# Changing a minibinder against the photosystem I iron-sulfur center

The target is the photosystem I iron-sulfur center.

Target sequence: MAIYIDKDLCKSCKLCIRICPKNVYELSGKVNKKGYEYMAAARPEDCIQCKLCEKFCPDFAIFVEK

Starting binder: PSIKEKVEEMLEVAEEIINQGDLELIEITVEAIKLFLDTLFDFIEDSDDDEEIAELEDLYRQLSDMFYKVVKKYNELKREEASR

A model of the two together, with the target as the first chain:
Amino acid sequence: MAIYIDKDLCKSCKLCIRICPKNVYELSGKVNKKGYEYMAAARPEDCIQCKLCEKFCPDFAIFVEK
Amino acid sequence: PSIKEKVEEMLEVAEEIINQGDLELIEITVEAIKLFLDTLFDFIEDSDDDEEIAELEDLYRQLSDMFYKVVKKYNELKREEASR
Repeated sequence: MAIYIDKDLCKSCKLCIRICPKNVYELSGKVNKKGYEYMAAARPEDCIQCKLCEKFCPDFAIFVEK
Repeated sequence: PSIKEKVEEMLEVAEEIINQGDLELIEITVEAIKLFLDTLFDFIEDSDDDEEIAELEDLYRQLSDMFYKVVKKYNELKREEASR
């Protein structure tokens, strides 16, 4: 199981933090090419594969495998 | 997954969240749909393909209708919370 984040698509909306029941995500502290602080999967081992983060991302930047 | 598939997934999960009546999830959903609409608007502005534009405008209309439903549910729940 893997979580993929396209950091260049992320616009720092933080919805994935709010929606994740297992607190997998946090801001990376780094900025992408567009100047947004992109999201990181800080605790991917806690993911339960609910795919809410993927479904809620308005920038289509998050993909959760299996 | 295509933009159409992503929008259809958001429509489906938003309907489920309305039925659950969880205020926190509804608040998150209101904000998510607003941002999805912004993303669709940008895609429509950037497209020069009439068939793509027509599809995106239809998706925009569907999300706008859902936005109204979710906001309506949010207001109902806030009113109920205030009267307890």

All structures here are computer models, and every effect on binding is predicted from them rather than measured.

## Glu31 to Asp and Phe36 to His

In the binder's second helix, Glu31 rests on target Leu15, and Phe36 on target Phe56, Cys57, Pro58 and Phe60. Should we expect Asp31 and His36 to leave binding intact, or change it?

Prediction: Change it, for the better. Asp31 forms a salt bridge with target Arg18. His36 keeps most of the ring packing and hydrogen-bonds to the target backbone at Lys55 and Cys57. Either could help, and both carry forward.

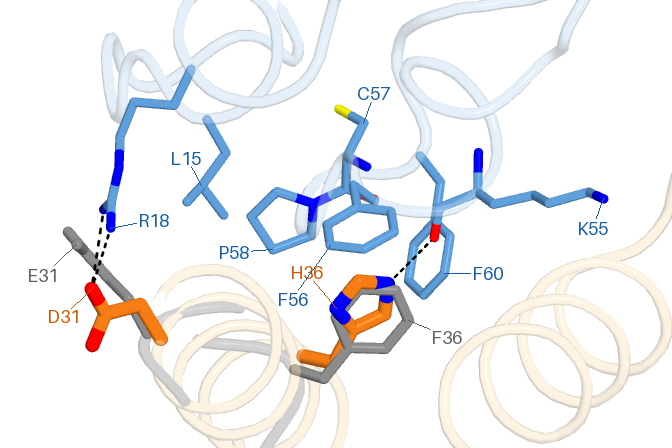
Glu31 to Asp and Phe36 to His near target Arg18, Phe56 and Phe60, with old side chains gray, new ones orange and target residues blue. Dashes in these pictures mark polar contacts in a single prediction; a bond that most other predictions lack is treated as absent in the text.

## Pro1 to Arg and Glu27 to Phe

Binder Pro1 lies against target Phe63, while Glu27 grazes target Arg18. Would Arg1 and Phe27 hurt binding?

Prediction: Yes, and both are dropped. Arg1 pairs with target Glu54 but leaves Phe63 and approaches target Lys51, a possible repulsion. Phe27 still only grazes Arg18.

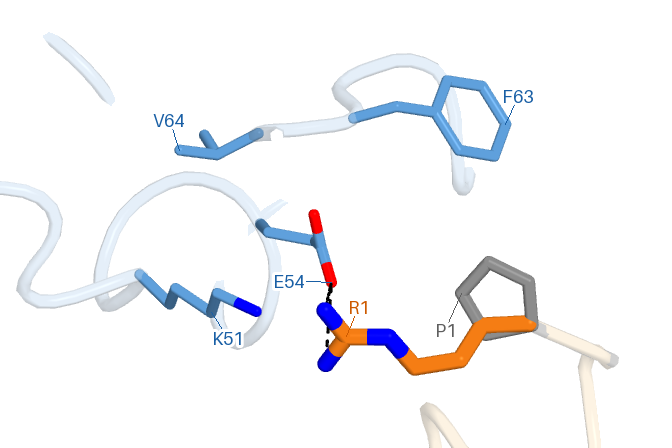
Pro1 to Arg near target Lys51, Glu54 and Phe63.

## Thr29 to Val and Leu35 to Lys

Binder Thr29 brushes target Phe56, and Leu35 covers target Cys13, Leu15 and Pro58. Is the Val29, Lys35 variant better than the best design so far?

Prediction: No, it is poorer. Val29 packs against Phe56, but Lys35 loses Leu15. A charge on this nonpolar patch may be the cost.

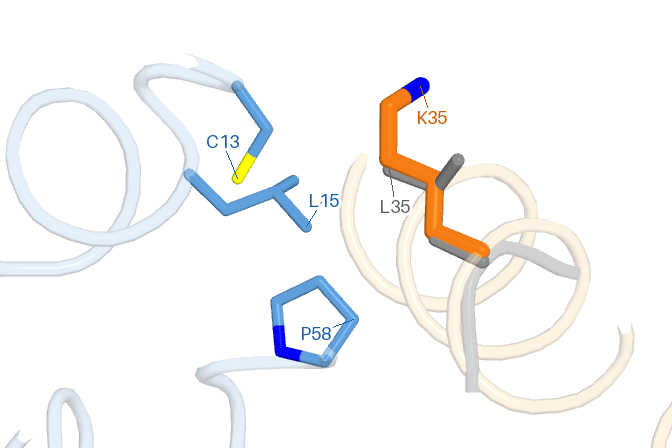
Leu35 to Lys near target Cys13, Leu15 and Pro58.

## Ser83 to Asn

Ser83, in the binder's third helix, has no lasting target contact. Does Asn bind better or worse?

Prediction: Neither, it is about the same. Asn83 also stays clear of the target, so Ser remains.

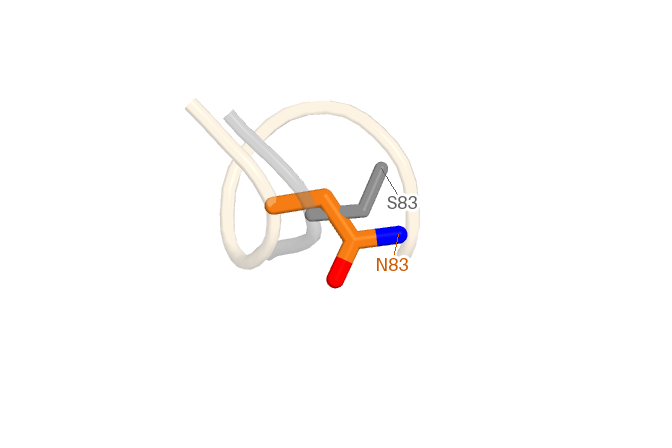
Ser83 to Asn, with no target residue nearby.

## Thr39 to His

Binder Thr39 hydrogen-bonds to the backbone of target Pro58 and leans on target Phe60. True or false: His here would favor binding.

Prediction: False; it would strongly disfavor binding. His39 keeps that bond and adds one to target Asp59, but it loses Phe60, as do binder Ile3 and Val7. That packing seems to matter more than the extra bond.

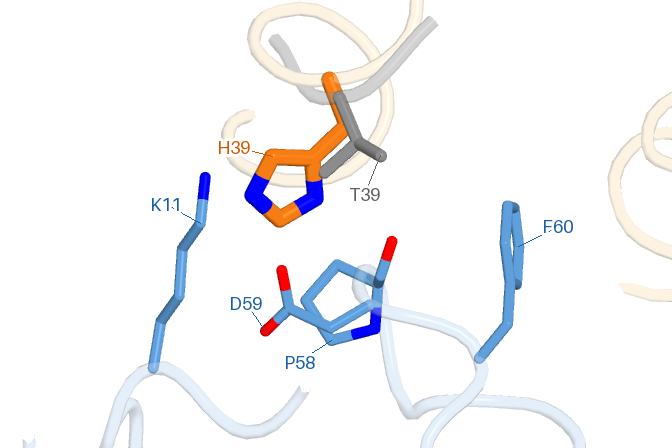
Thr39 to His near target Pro58, Asp59 and Phe60.

## Thr29 to Glu

Binder Thr29 sits just within reach of target Phe56. Should we expect Glu to leave binding intact?

Prediction: No, it becomes far worse. The model finds no reliable placement, so contacts cannot explain this. Burying a charge beside Phe56 is one possibility.

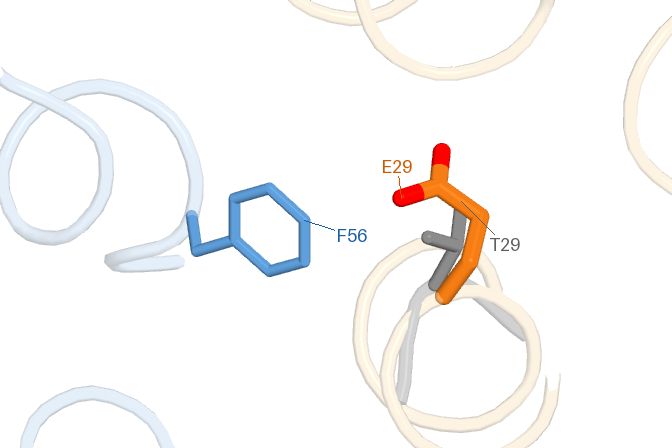
Thr29 to Glu near target Phe56.

## Lys6 to Asp and Ile28 to Leu

Binder Lys6 packs against target Phe60 and hydrogen-bonds to its backbone. Ile28 touches target Arg18, Ile19 and Phe56. Would Asp6 and Leu28 hurt?

Prediction: Yes, badly. Asp6 loses the bond and sits near the like charge of target Glu54, while Leu28 misses Phe56. Either could be responsible.

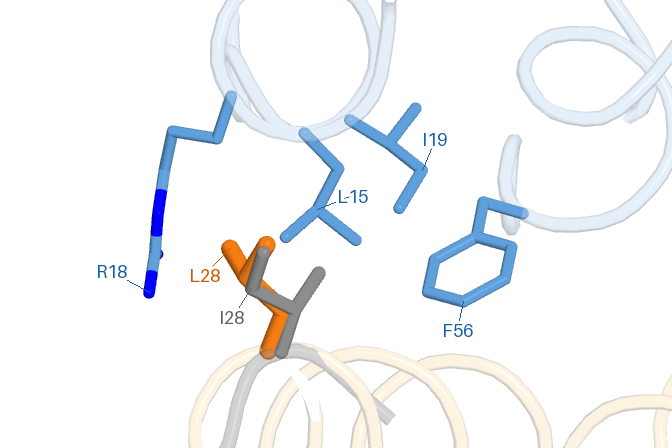
Ile28 to Leu near target Arg18, Ile19 and Phe56.

## Asp31 to Glu

Binder Asp31 pairs with target Arg18. Does restoring Glu make a better binder than the best design so far?

Prediction: No, they are on par, and Asp stays. Glu31 now makes the same salt bridge and touches target Leu15. Either acid serves, which suggests His36 supplied most of the earlier gain.

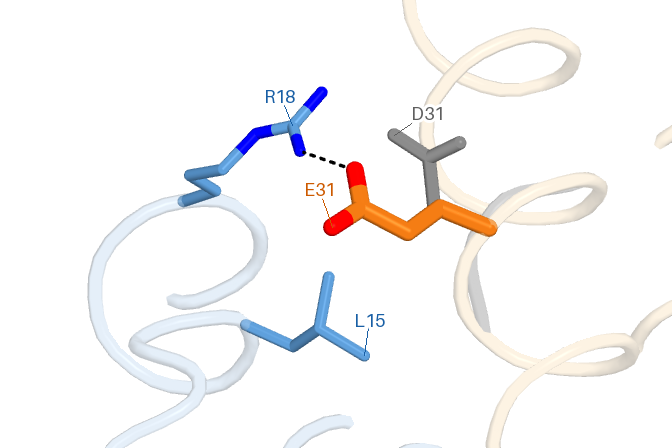
Asp31 to Glu near target Leu15 and Arg18.

## Glu9 to Leu

Glu9, in the binder's first helix, rests on target Lys55, close to the like charge of target Glu54. Does Leu bind better or worse?

Prediction: Worse; binding drops. Leu9 keeps Lys55 and removes the repulsion, but binder Pro1, Ile3 and Val7 lose their contacts. The helix may sit less well.

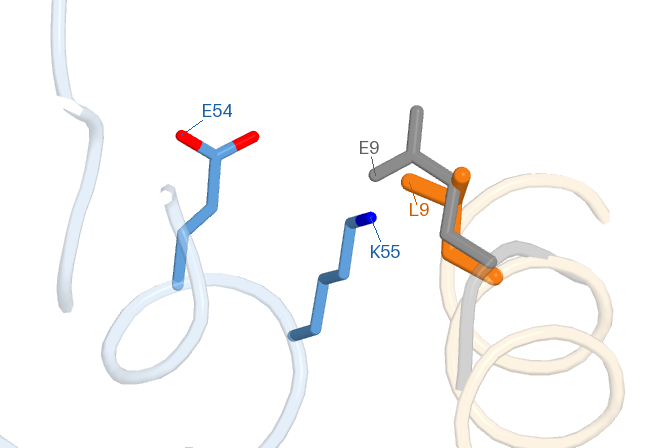
Glu9 to Leu near target Glu54 and Lys55.

## Lys6 to Val and Glu9 to Gln

Binder Lys6 bonds to the backbone of target Phe60, and Glu9 lies by target Glu54 and Lys55. True or false: Val6 with Gln9 would favor binding.

Prediction: False; binding would be essentially unaffected, and neither is kept. Both touch Lys55, and Val6 packs against Phe60 without the bond. Neither original charge appears essential.

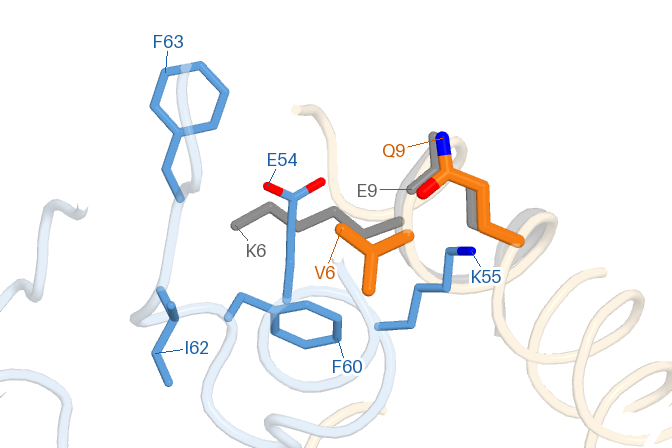
Lys6 to Val and Glu9 to Gln near target Glu54, Lys55 and Phe60.

## Met10 to Phe

Met10, in the binder's first helix, meets target Phe56. Should we expect Phe to leave binding intact, or change it?

Prediction: Change it, for the better, so Phe10 carries forward. Its ring covers both Phe56 and target Lys55. Binder Lys6 and His36 lose their hydrogen bonds to the target backbone, so broader packing probably outweighs them.

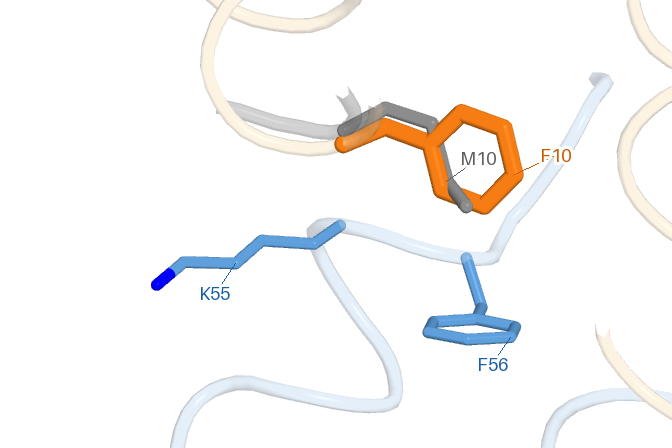
Met10 to Phe near target Lys55 and Phe56.

## His36 to Met

Binder His36 now packs against target Phe56, Pro58 and Phe60. Would Met hurt?

Prediction: No, likely no real effect, and His stays. Met36 loses Phe60, but binder Leu40 reaches it and Lys6 bonds to the target backbone again, perhaps compensating.

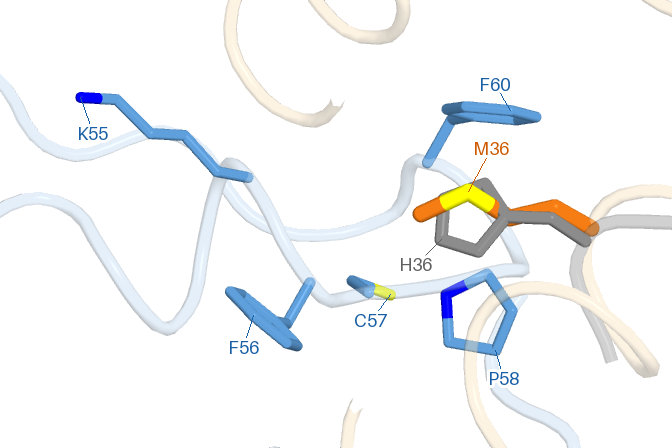
His36 to Met near target Phe56, Pro58 and Phe60.

## Ile28 to Gln

Binder Ile28 spans target Arg18, Ile19 and Phe56. Is the Gln variant better than the best design so far?

Prediction: No, it is much poorer. Gln28 keeps only Arg18. Like Leu, it misses Phe56, suggesting that both Ile's shape and its nonpolar surface matter.

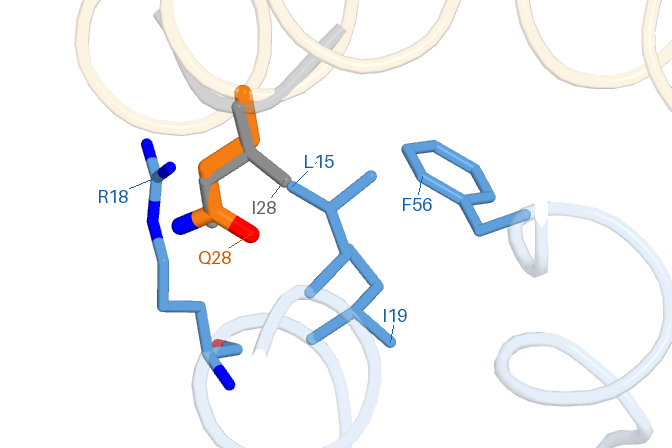
Ile28 to Gln near target Arg18, Ile19 and Phe56.

## Ile3 to Val

Ile3, early in the binder's first helix, touches target Phe60. Does Val bind better or worse?

Prediction: Neither, so Ile remains. Val3 still reaches Phe60, and the missing carbon seems dispensable.

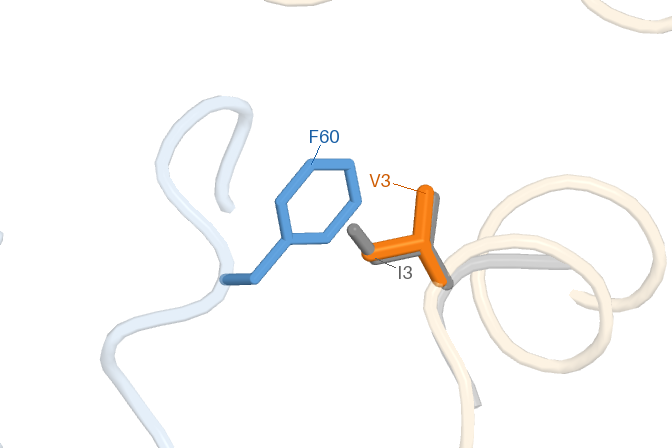
Ile3 to Val near target Phe60.

## Val13 to Glu and His36 to Met

Binder Val13 contacts target Lys55 and Phe56, and His36 contacts target Phe56, Pro58 and Phe60. True or false: Glu13 with Met36 would favor binding.

Prediction: False; binding would be about the same, and neither is kept. Glu13 holds its packing, adds target Leu52 and forms a salt bridge with Lys55. Met36 behaves as it did alone, so the bridge apparently brings no net gain.

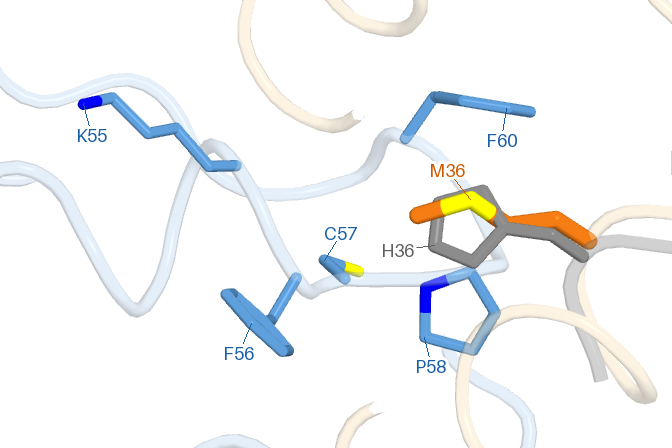
His36 to Met near target Phe56, Pro58 and Phe60.

## Leu37 to Met and Lys72 to Glu

Neither binder residue touches the target steadily. Should we expect Met37 and Glu72 to leave binding intact?

Prediction: Yes, intact. Both also stay off the interface, and neither is adopted.

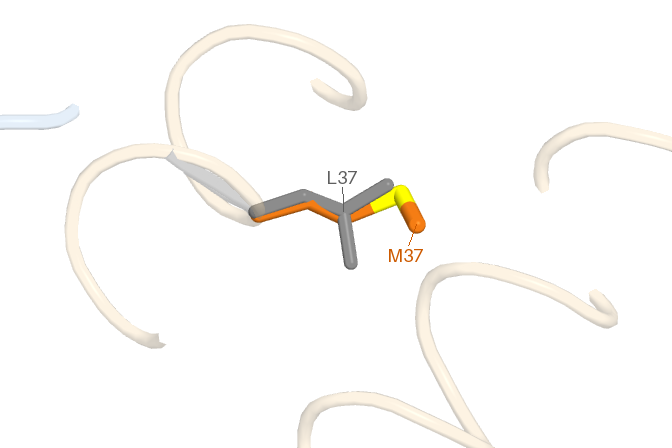
Leu37 to Met, with no target residue nearby.

## Val7 to Trp and Thr39 to Asn

Binder Val7 and Thr39 both press on target Phe60, and Thr39 bonds to the backbone of target Pro58. Would Trp7 and Asn39 hurt?

Prediction: Yes, severely. Trp7 reaches Phe60 and Asn39 keeps the bond, but Asn39 and binder Phe43 lose Phe60. The bulky Trp may crowd its neighbors.

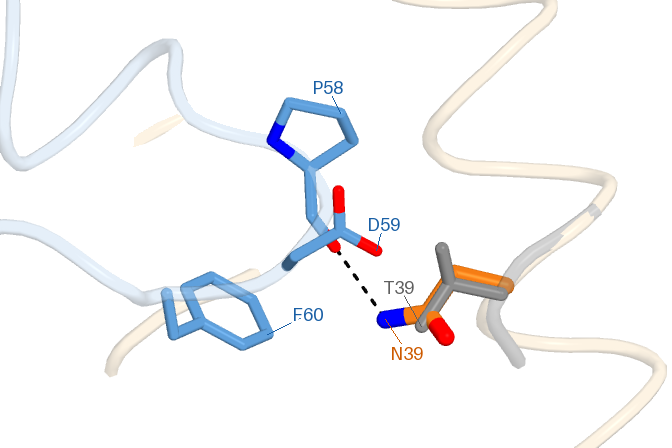
Thr39 to Asn near target Pro58, Asp59 and Phe60.

## Thr39 to Asn

Binder Thr39 again starts with its bond to target Pro58 and its packing on target Phe60. Is Asn alone better than the best design so far?

Prediction: No, it is poorer, though less so than with Trp7, which likely added harm. Like His, Asn keeps the bond but loses Phe60. Thr's methyl group may let it do both jobs.

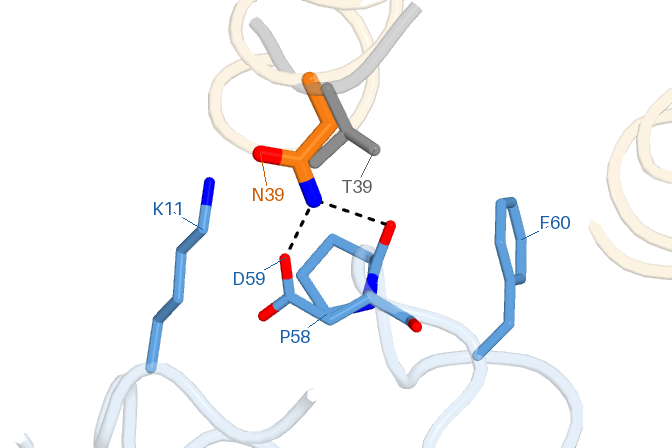
Thr39 to Asn near target Pro58, Asp59 and Phe60.

## Leu35 to Met and Phe43 to Asp

Binder Leu35 lies across target Cys13, Leu15 and Pro58, and Phe43 against target Phe60. Do Met35 and Asp43 bind better or worse?

Prediction: Worse; binding drops sharply. Met35 keeps Leu's partners, but Asp43 makes no lasting contact, and binder Val7 and Thr39 lose Phe60. The missing ring is the likelier cause, though neither change is tried alone.

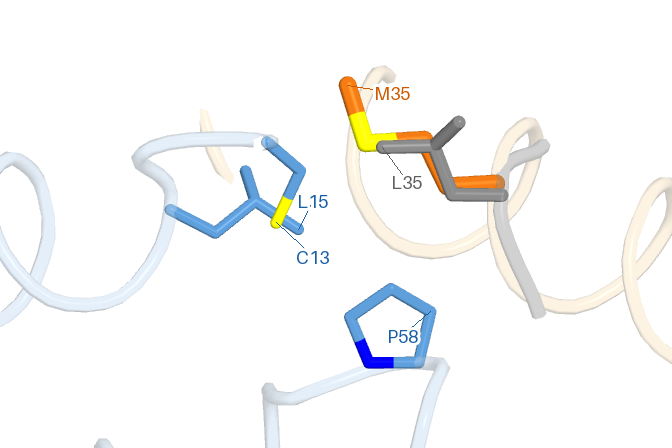
Leu35 to Met near target Cys13, Leu15 and Pro58.

## What this target wants

The best design carries Phe10, Asp31 and His36. It is predicted to bind far better than the starting binder, with a confidently modelled interface.

Final binder: PSIKEKVEEFLEVAEEIINQGDLELIEITVDAIKLHLDTLFDFIEDSDDDEEIAELEDLYRQLSDMFYKVVKKYNELKREEASR

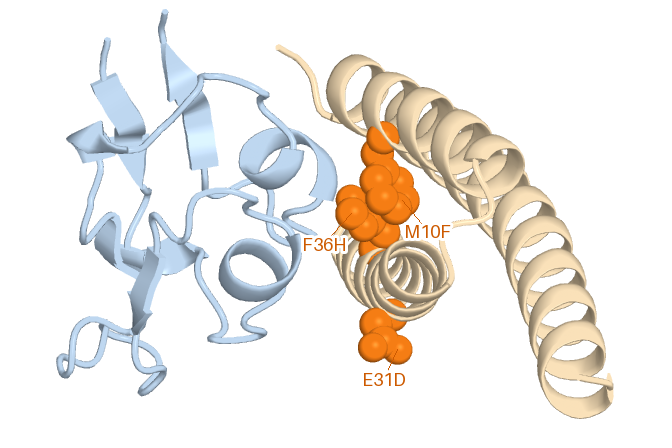
The final complex, with the target pale blue, the binder pale orange and changed side chains as orange spheres.

The predictions favor close, largely nonpolar packing around two target rings. Target Phe56 is surrounded by binder Phe10, Val13, Ile17, Ile28, Ala32 and His36, with an aromatic ring preferred at 10 and Ile at 28. Target Phe60 is held by binder Ile3, Lys6, Val7, His36, Thr39 and Phe43, with Thr best at 39, where it both packs and hydrogen-bonds.

Elsewhere on the binder, the models favor His or Met at 36, a nonpolar side chain at 35, and either acid at 31 facing target Arg18. They disfavor Gln28, Glu29, Leu9, and His or Asn at 39. Asp6, Trp7, Lys35 and Asp43 are also suspect, though each appears only in a pair. Above all, avoid gaining a polar contact at the expense of packing on Phe56 or Phe60.